# Fitting a nanobody to a Spo0A homolog

How can a binder cover a greasy patch when charged groups crowd its edges? That is the problem posed by this site on the stage 0 sporulation protein A homolog from a Lachnospiraceae bacterium. A helix presents small and medium nonpolar side chains alongside arginines and glutamates, with loops on its flanks. Burying the nonpolar surface is generally rewarding, but stripping water from a charge is costly unless a partner replaces it.

Target: MRHVLIADDMPTILEQAREIIGDRYRVTAATSGEEILATAQNGDPDVILLDMYLDQTDTTEVLKELKSNDATKTIPVIMTASDASVMEISRYYKAGACDFMKKPFVENILFRRIEVACALKEAGLYDLI

Starting nanobody: DVQLVESGGGSVQAGGSLRLSCAASGKTDDIVFMGWFRQAPGKEREGVAAGITFNGRTYYADSVKGRFTVSLDNAENTVYLQMNSLKPEDTALYYCAAAQYSSRGGGKSPVKLYWGQGTQVTVSS

In silico complex, binder last:
């Protein structure tokens, strides 16, 4: 069973994600930059969904730290937001995100994007900055 | 089913360039990435480069980054690999691959890889 780390501090988003994918994936949550980094390193998730606007957190720096650490750099990161500009999305792509997905989640899209990200990693094809 | 036809392989001197192409045909709905893998004699097959159909992202193995460029023509279901500054260690059989997403549930991964027959690239010193 694949392990999905969801870095989002909105309880309704976490509940929605567990309802949609919780029977297919092991889902863990993180709500701060420190917790994201610790959970990624210790839990070795197959994919991280990282909210762009996580409270009290510079998520660009969190992403850069994930991609600079040998233990976590190969974990695909999908950025998520209710809304984001092209410039914001481009900044996260340059920092090493593999994809972007709008919230609220749609089941078929969420499942598809997770599986594509995991397939890219399994093929040995990941983006280094 | 997806069928893949590669072209563009050959022999070049070190420092030279080659351009590979691969067209997908058949049931090409929901192709989610196309890319290139390679296998040298006595080595495991490795990923080289891929392009993502729905977001435009490209991915590269560290060993080819800055030298190879992958590009997609989604209208023609065709992937290209521009190989510059070729080295003898790039010598391998290069395979085109396409990943197709299926929404069907079940015991298998919903992403299936399809493979071409391969095109030889040989780089001499």
């Amino acid at each position: 069973m694949r392990h999905v780390l969801i870095a989002d501090d909105m309880p309704t988003i976490l509940e929605q994600a567990r309802e949609i994918i919780g029977d297919r994936y092991r889902v863990t949550a993180a709500t701060s930059g420190e917790e994201i980094l610790a959970t990624a390193q210790n839990g070795d998730p197959d994919v991280i969904l990282l909210d762009m606007y996580l409270d009290q957190t510079d998520t660009t720096e969190v992403l850069k730290e994930l991609k600079s650490n040998d233990a976590t750099k190969t974990i695909p990161v999908i950025m998520t937001a209710s809304d984001a500009s092209v410039m914001e999305i481009s900044r996260y792509y340059k920092a090493g995100a593999c994809d972007f997905m709008k919230k609220p989640f749609v089941e078929n899209i969420l499942f598809r994007r997770i599986e594509v990200a995991c397939a890219l990693k399994e093929a040995g094809l990941y983006d280094l900055i | 089913d997806v069928q893949l036809v590669e072209s563009g392989g050959g022999s070049v001197q070190a420092g030279g360039s080659l351009r590979l192409s691969c067209a997908a045909s058949g049931k090409t709905d929901d192709i989610v990435f196309m890319g290139w893998f390679r296998q040298a004699p006595g080595k495991e097959r490795e990923g080289v480069a891929a392009g993502i159909t729905f977001n435009g992202r490209t991915y590269y193995a560290d060993s080819v980054k800055g030298r190879f460029t992958v590009s997609l023509d989604n209208a023609e279901n065709t992937v290209y690999l521009q190989m510059n500054s070729l080295k003898p260690e790039d010598t391998a059989l290069y395979y085109c691959a396409a990943a197709q997403y299926s929404s069907r549930g079940g015991g298998k991964s919903p992403v299936k890889l399809y493979w071409g027959q391969g095109t030889q690239v040989t780089v001499s010193s």

All structures and binding outcomes here are computed, and none is measured. Numbering runs sequentially along each chain rather than following an antibody scheme. Residues belong to the binder unless marked as the target's.

At the start, V32 and F33 of CDR1 and I52 of CDR2 cover target V116 and L120. The rest of CDR2 extends toward target C98 and D99, while CDR3 lies across the helix near target R112, E115 and A119. This design is the first lead, and each trial modifies the current lead.

## Trial 1: positions 99 and 110

A99→G and P110→Y both fall in CDR3. A99 has no lasting target contact, while P110 rests against target E115. With these substitutions, the binder likely ranks alongside the current lead, which stays.

G99 remains out of contact and Y110 only grazes target E115, though the G107 backbone gains a hydrogen bond to target R24. The larger ring seems to find little extra surface to cover.

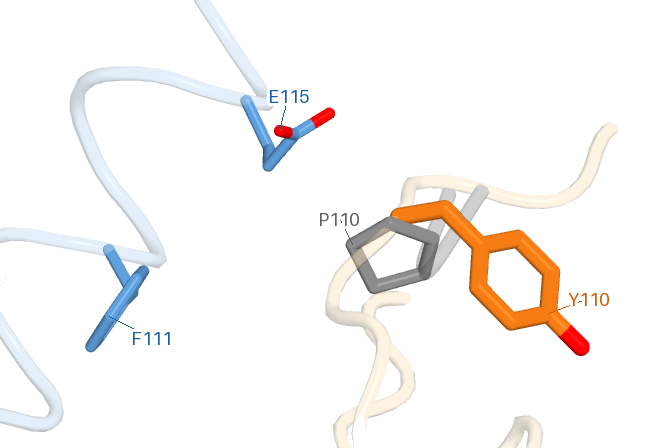
P110→Y near target F111 and E115, with the old side chain in gray, the new one in orange and target residues in blue. In every panel, a dashed line is a polar contact in that particular model; the discussion ignores those that don't recur across predictions.

## Trial 2: position 111

V111→K replaces a CDR3 valine that sits against target E115 and A119. The variant is predicted to be a weaker binder than the current lead and is dropped.

The lysine loses those contacts and brings its positive charge near target R2. Other contacts shift in both directions. Repulsion and lost packing probably explain the decline: a nearby glutamate does not guarantee that a cation is welcome.

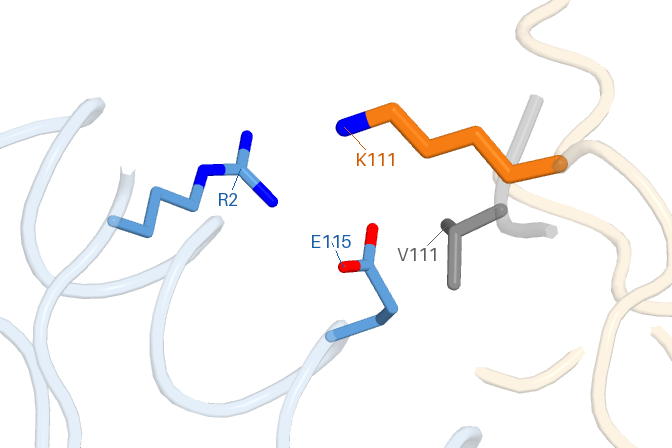
V111→K near target R2 and E115, with the old binder laid onto the new pose.

## Trial 3: positions 54, 100 and 109

F54→Y in CDR2 comes with Q100→V and S109→V in CDR3. F54 leans on target R113 and V116, Q100 has no steady partner, and S109 brushes target R2 and E115. Following these substitutions, the binder is expected to bind more strongly, and it becomes the current lead.

Y54 keeps a ring against target R113 and adds a hydrogen bond to target D99. Neither valine makes lasting contact. Framework G47 gains a backbone hydrogen bond with target A123, while N55 loses its bond to the target C98 backbone. The hydroxyl is an attractive explanation, but its effect is not isolated.

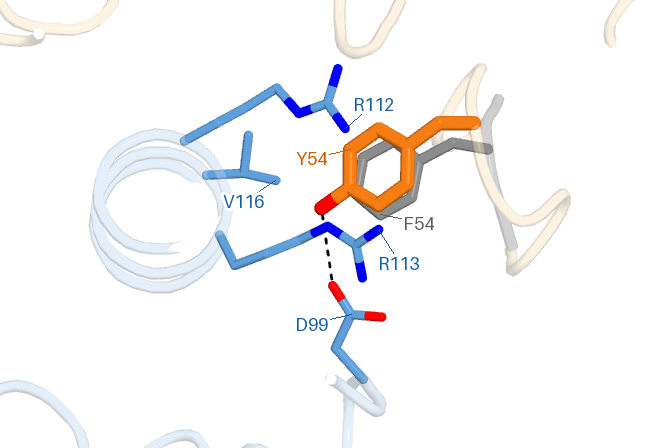
F54→Y among target D99, R112, R113 and V116.

## Trial 4: positions 54, 57 and 111

Y54→K, R57→L and V111→M alter residues that meet target D99 and R113, target Y93, and target E115 and A119, respectively. The predicted effect is strongly unfavorable for binding, so the lead is unchanged.

No reliable bound arrangement emerges, leaving no new contacts to interpret. Disturbing CDR2 and CDR3 together may remove too much support, but no single substitution can be blamed.

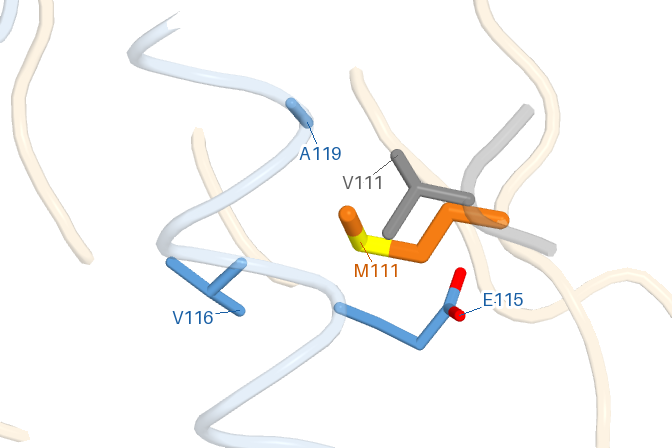
V111→M with target E115, V116 and A119.

## Trial 5: position 101

Y101→E replaces a CDR3 ring spread across target F111, R112 and E115. The variant's affinity is estimated to be lower than that of the current lead, and it is set aside.

E101 forms a salt bridge with target R112 but no longer covers target F111 or E115, and V111 leaves target A119. An ion pair, which must compete with water, apparently cannot repay the loss of broad packing.

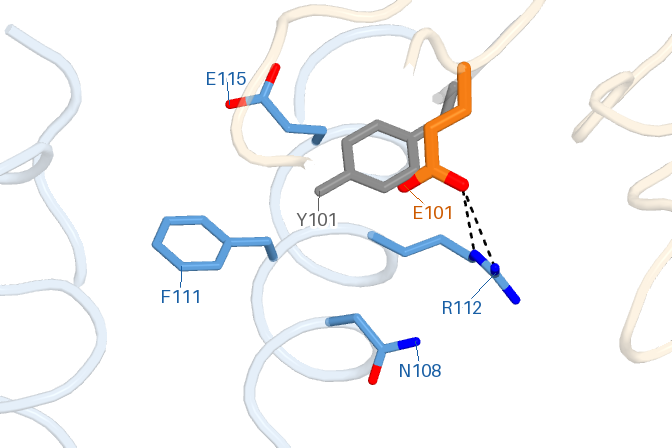
Y101→E beside target N108, F111, R112 and E115.

## Trial 6: position 107

G107→D adds an acid to CDR3 where the glycine just brushes target R24 and F111. With it, the binder likely ranks level with the current lead, which is retained.

D107 only skims target R24 and forms no salt bridge. Opposite charges seem to offer little when they meet so loosely.

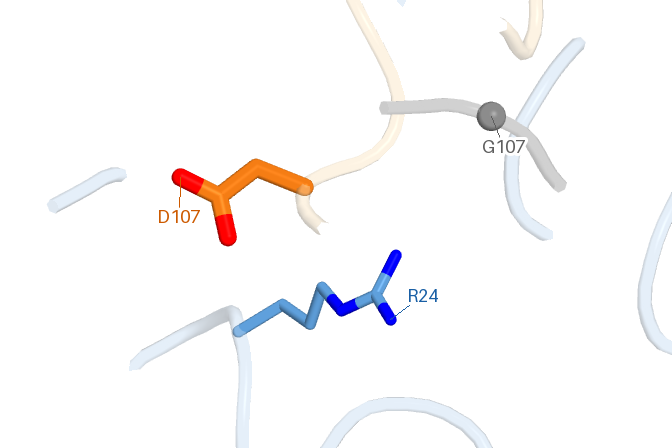
G107→D near target R24, with the old binder superimposed on the new pose.

## Trial 7: positions 52, 107 and 111

This trial combines I52→L, G107→D and V111→R. I52 presses on target L120, G107 lies at the fringe near target R24 and F111, and V111 contacts target E115 and A119. The variant is modelled as a much weaker binder and is not kept.

R111 still touches target A119 and forms salt bridges with target E115 and E122, but it approaches target R2, as lysine did. L52 moves to target V116, F33 also loses target L120, and D107 has no steady partner. Since G107→D alone is neutral, suspicion falls on repulsion at 111, poorer coverage of target L120, or both.

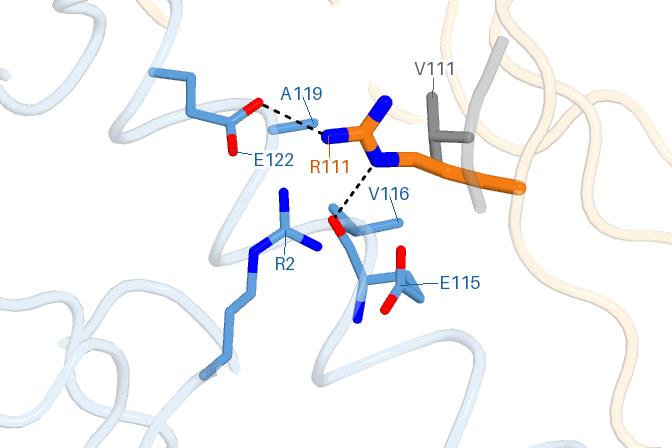
V111→R among target R2, E115, V116, A119 and E122.

## Trial 8: position 105

G105→P stiffens CDR3 at a residue with no persistent target contact. Following this substitution, the binder is predicted to bind about as strongly as before, and the lead stands.

The proline also stays clear of the target, while R57 gains a hydrogen bond to the target A97 backbone. The loop appears to tolerate the restriction without profiting from it.

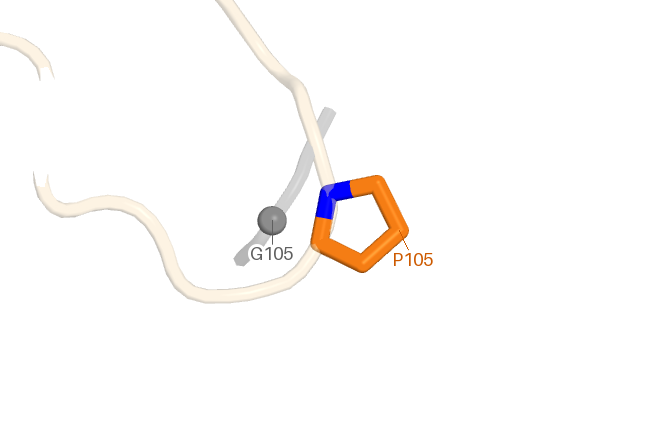
G105→P, with no target residue close enough to be drawn.

## Trial 9: positions 50 and 101

A50→V enlarges a CDR2 residue that lightly touches target L120 and L125, and Y101→K replaces the ring over target F111, R112 and E115. The computed effect is unfavorable for binding, and neither is adopted.

V50 now meets target L125, but K101 hardly reaches target R112. The binder shifts, breaking the G47 backbone bond and pulling Y59 off target C98 and L120. Either the added bulk or the lost ring could be responsible.

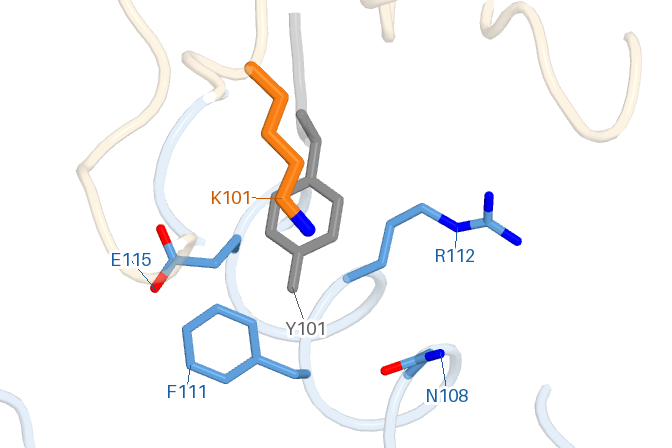
Y101→K with target N108, F111, R112 and E115.

## Trial 10: positions 101, 103 and 107

Y101→G, S103→Y and G107→Y redistribute the rings of CDR3. Y101 covers target F111, R112 and E115, S103 has no regular contact, and G107 grazes target R24 and F111. Estimated affinity is close to that of the current lead, which remains in place.

G101 makes only glancing contact with target R112, and Y107 finds no partner. However, Y103 settles against target N108, while K108 reaches target F111 and the target I20 backbone. These contacts may offset the missing ring, suggesting that Y101 is dispensable when its neighbors compensate.

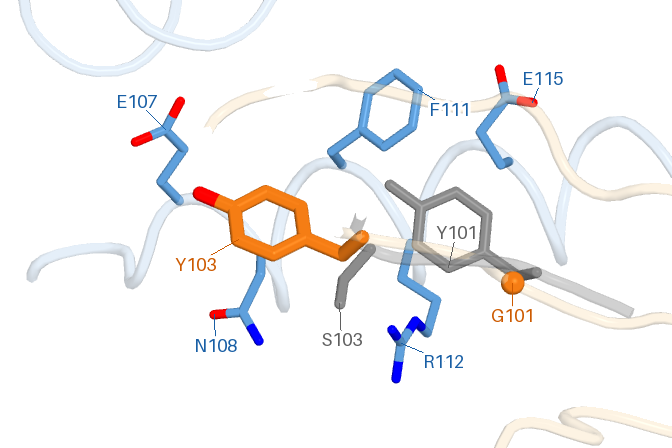
Y101→G and S103→Y near target E107, N108, F111, R112 and E115.

## Trial 11: positions 102 and 108

S102→V and K108→S both lie in CDR3. S102 has no stable contact, and K108 lies against target R24. With this pair, the binder likely ranks above the current lead, and so takes its place.

S108 hydrogen-bonds to target Y25 and E115 and nestles against target F111, while V102 stays off the target. A short hydroxyl side chain plausibly fits better than a long cation beside an arginine, although the valine may contribute by shaping the loop.

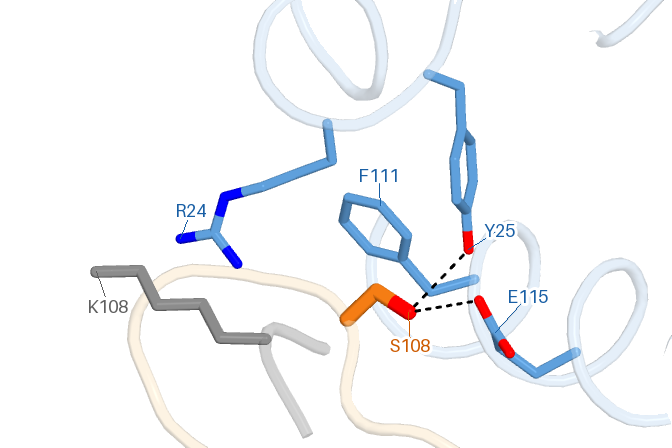
K108→S among target R24, Y25, F111 and E115.

## Trial 12: position 113

L113→Y changes a CDR3 leucine that makes no sustained contact with the target. This variant is predicted to be a stronger binder and becomes the current lead.

Y113 only skims target A119 and A123, while V111 loses target V116 and the G106 backbone loses a hydrogen bond to target R24. The contacts do not explain the gain well. The ring may shelter the interface edge or support the loop.

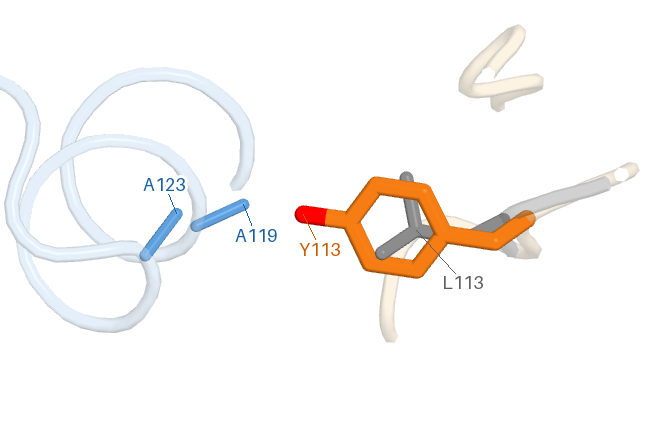
L113→Y beside target A119 and A123.

## Trial 13: positions 102, 106 and 110

V102→I, G106→R and P110→Y all alter CDR3. V102 is out of contact, G106 brushes target E107 and F111, and P110 brushes target E115. Following these substitutions, the binder is expected to bind about as strongly as before, so the lead is kept.

R106 forms a salt bridge with target E107 and a hydrogen bond to the target E19 backbone, while I102 and Y110 add little. V109 gains packing, but S108 loses target Y25 and F111. The loop seems to trade one foothold for another.

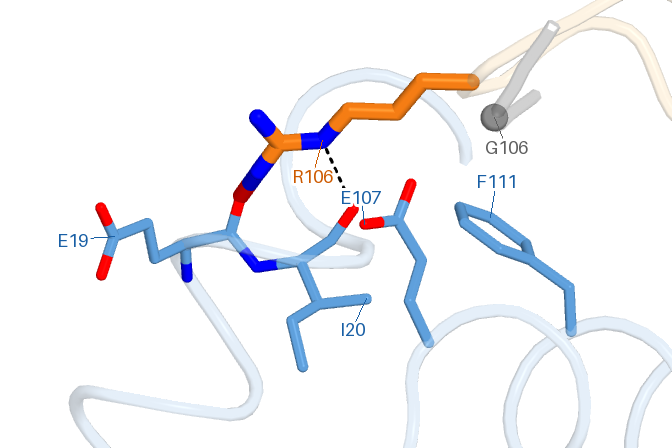
G106→R near target E19, I20, E107 and F111.

## Trial 14: positions 101 and 113

Y101→S removes the ring over target F111, R112 and E115, and Y113→R replaces the one bordering target A119 and A123. The predicted effect is strongly unfavorable for binding, and the variant is discarded.

S101 hydrogen-bonds to target R112, and R113 to the target A119 backbone. Yet V111 loses target A119, and the bonds from S108 to target Y25 and from R57 to target A97 break. The new polar contacts apparently cannot replace both rings, though the blame cannot be apportioned.

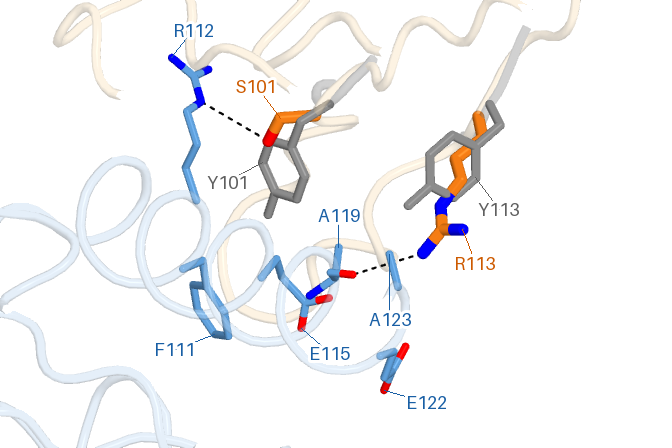
Y101→S and Y113→R with target F111, R112, E115, A119, E122 and A123.

## Trial 15: position 113

Y113→N puts a small amide in place of the ring that grazes target A119 and A123. Affinity is estimated to be lower than that of the current lead, which stays.

N113 has no lasting target contact, although V111 regains target V116. Tyrosine thus outperforms both leucine and asparagine in direct comparisons, suggesting that the ring matters despite its light touch.

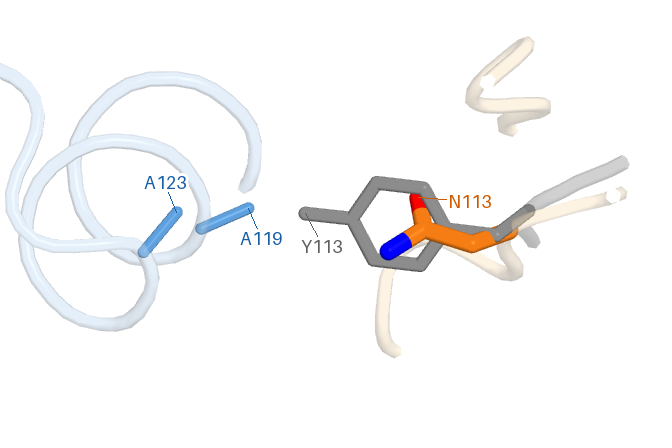
Y113→N beside target A119 and A123.

## What this target wants from a binder

The best design is the lead from trial 12, carrying F54→Y, Q100→V, S102→V, K108→S, S109→V and L113→Y. It is predicted to bind far better than the start, with a confidently modelled interface.

Final nanobody: DVQLVESGGGSVQAGGSLRLSCAASGKTDDIVFMGWFRQAPGKEREGVAAGITYNGRTYYADSVKGRFTVSLDNAENTVYLQMNSLKPEDTALYYCAAAVYVSRGGGSVPVKYYWGQGTQVTVSS

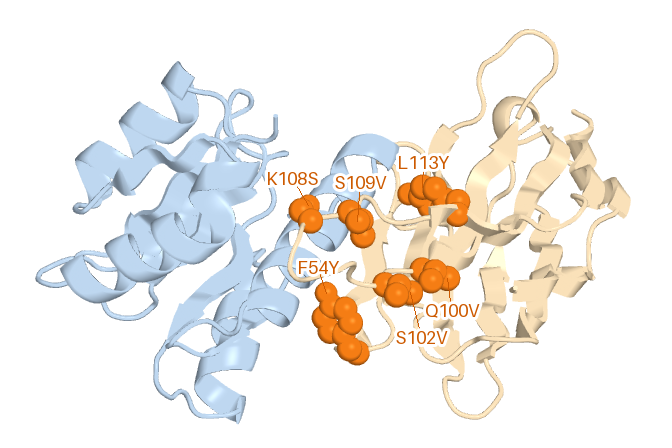
The final complex, with the target in pale blue, the binder in pale orange and side chains that differ from the start as orange spheres.

The predictions favor nonpolar coverage of target V116, A119, L120 and A123, supplied by V32, F33, F37, I52 and V111. Y59 spans target C98, L120 and the loop around target L125. N55, R57 and the backbones of G47 and Y60 add hydrogen bonds, although these residues are not tested individually.

Around that center, the favored designs have tyrosine at 54 to reach target D99 and R113, and a small hydroxyl at 108 for target Y25 and E115, though both arrived with other substitutions. Tyrosine is preferred at 113, and also at 101 over target F111, R112 and E115 unless nearby changes compensate.

The predictions argue against positive charge at 111, close to target R2, and against exchanging the rings at 101 or 113 for small polar or charged groups. No substitution that adds a salt bridge yields a better lead here, so the modelled preference is for well-fitted packing edged with hydrogen bonds.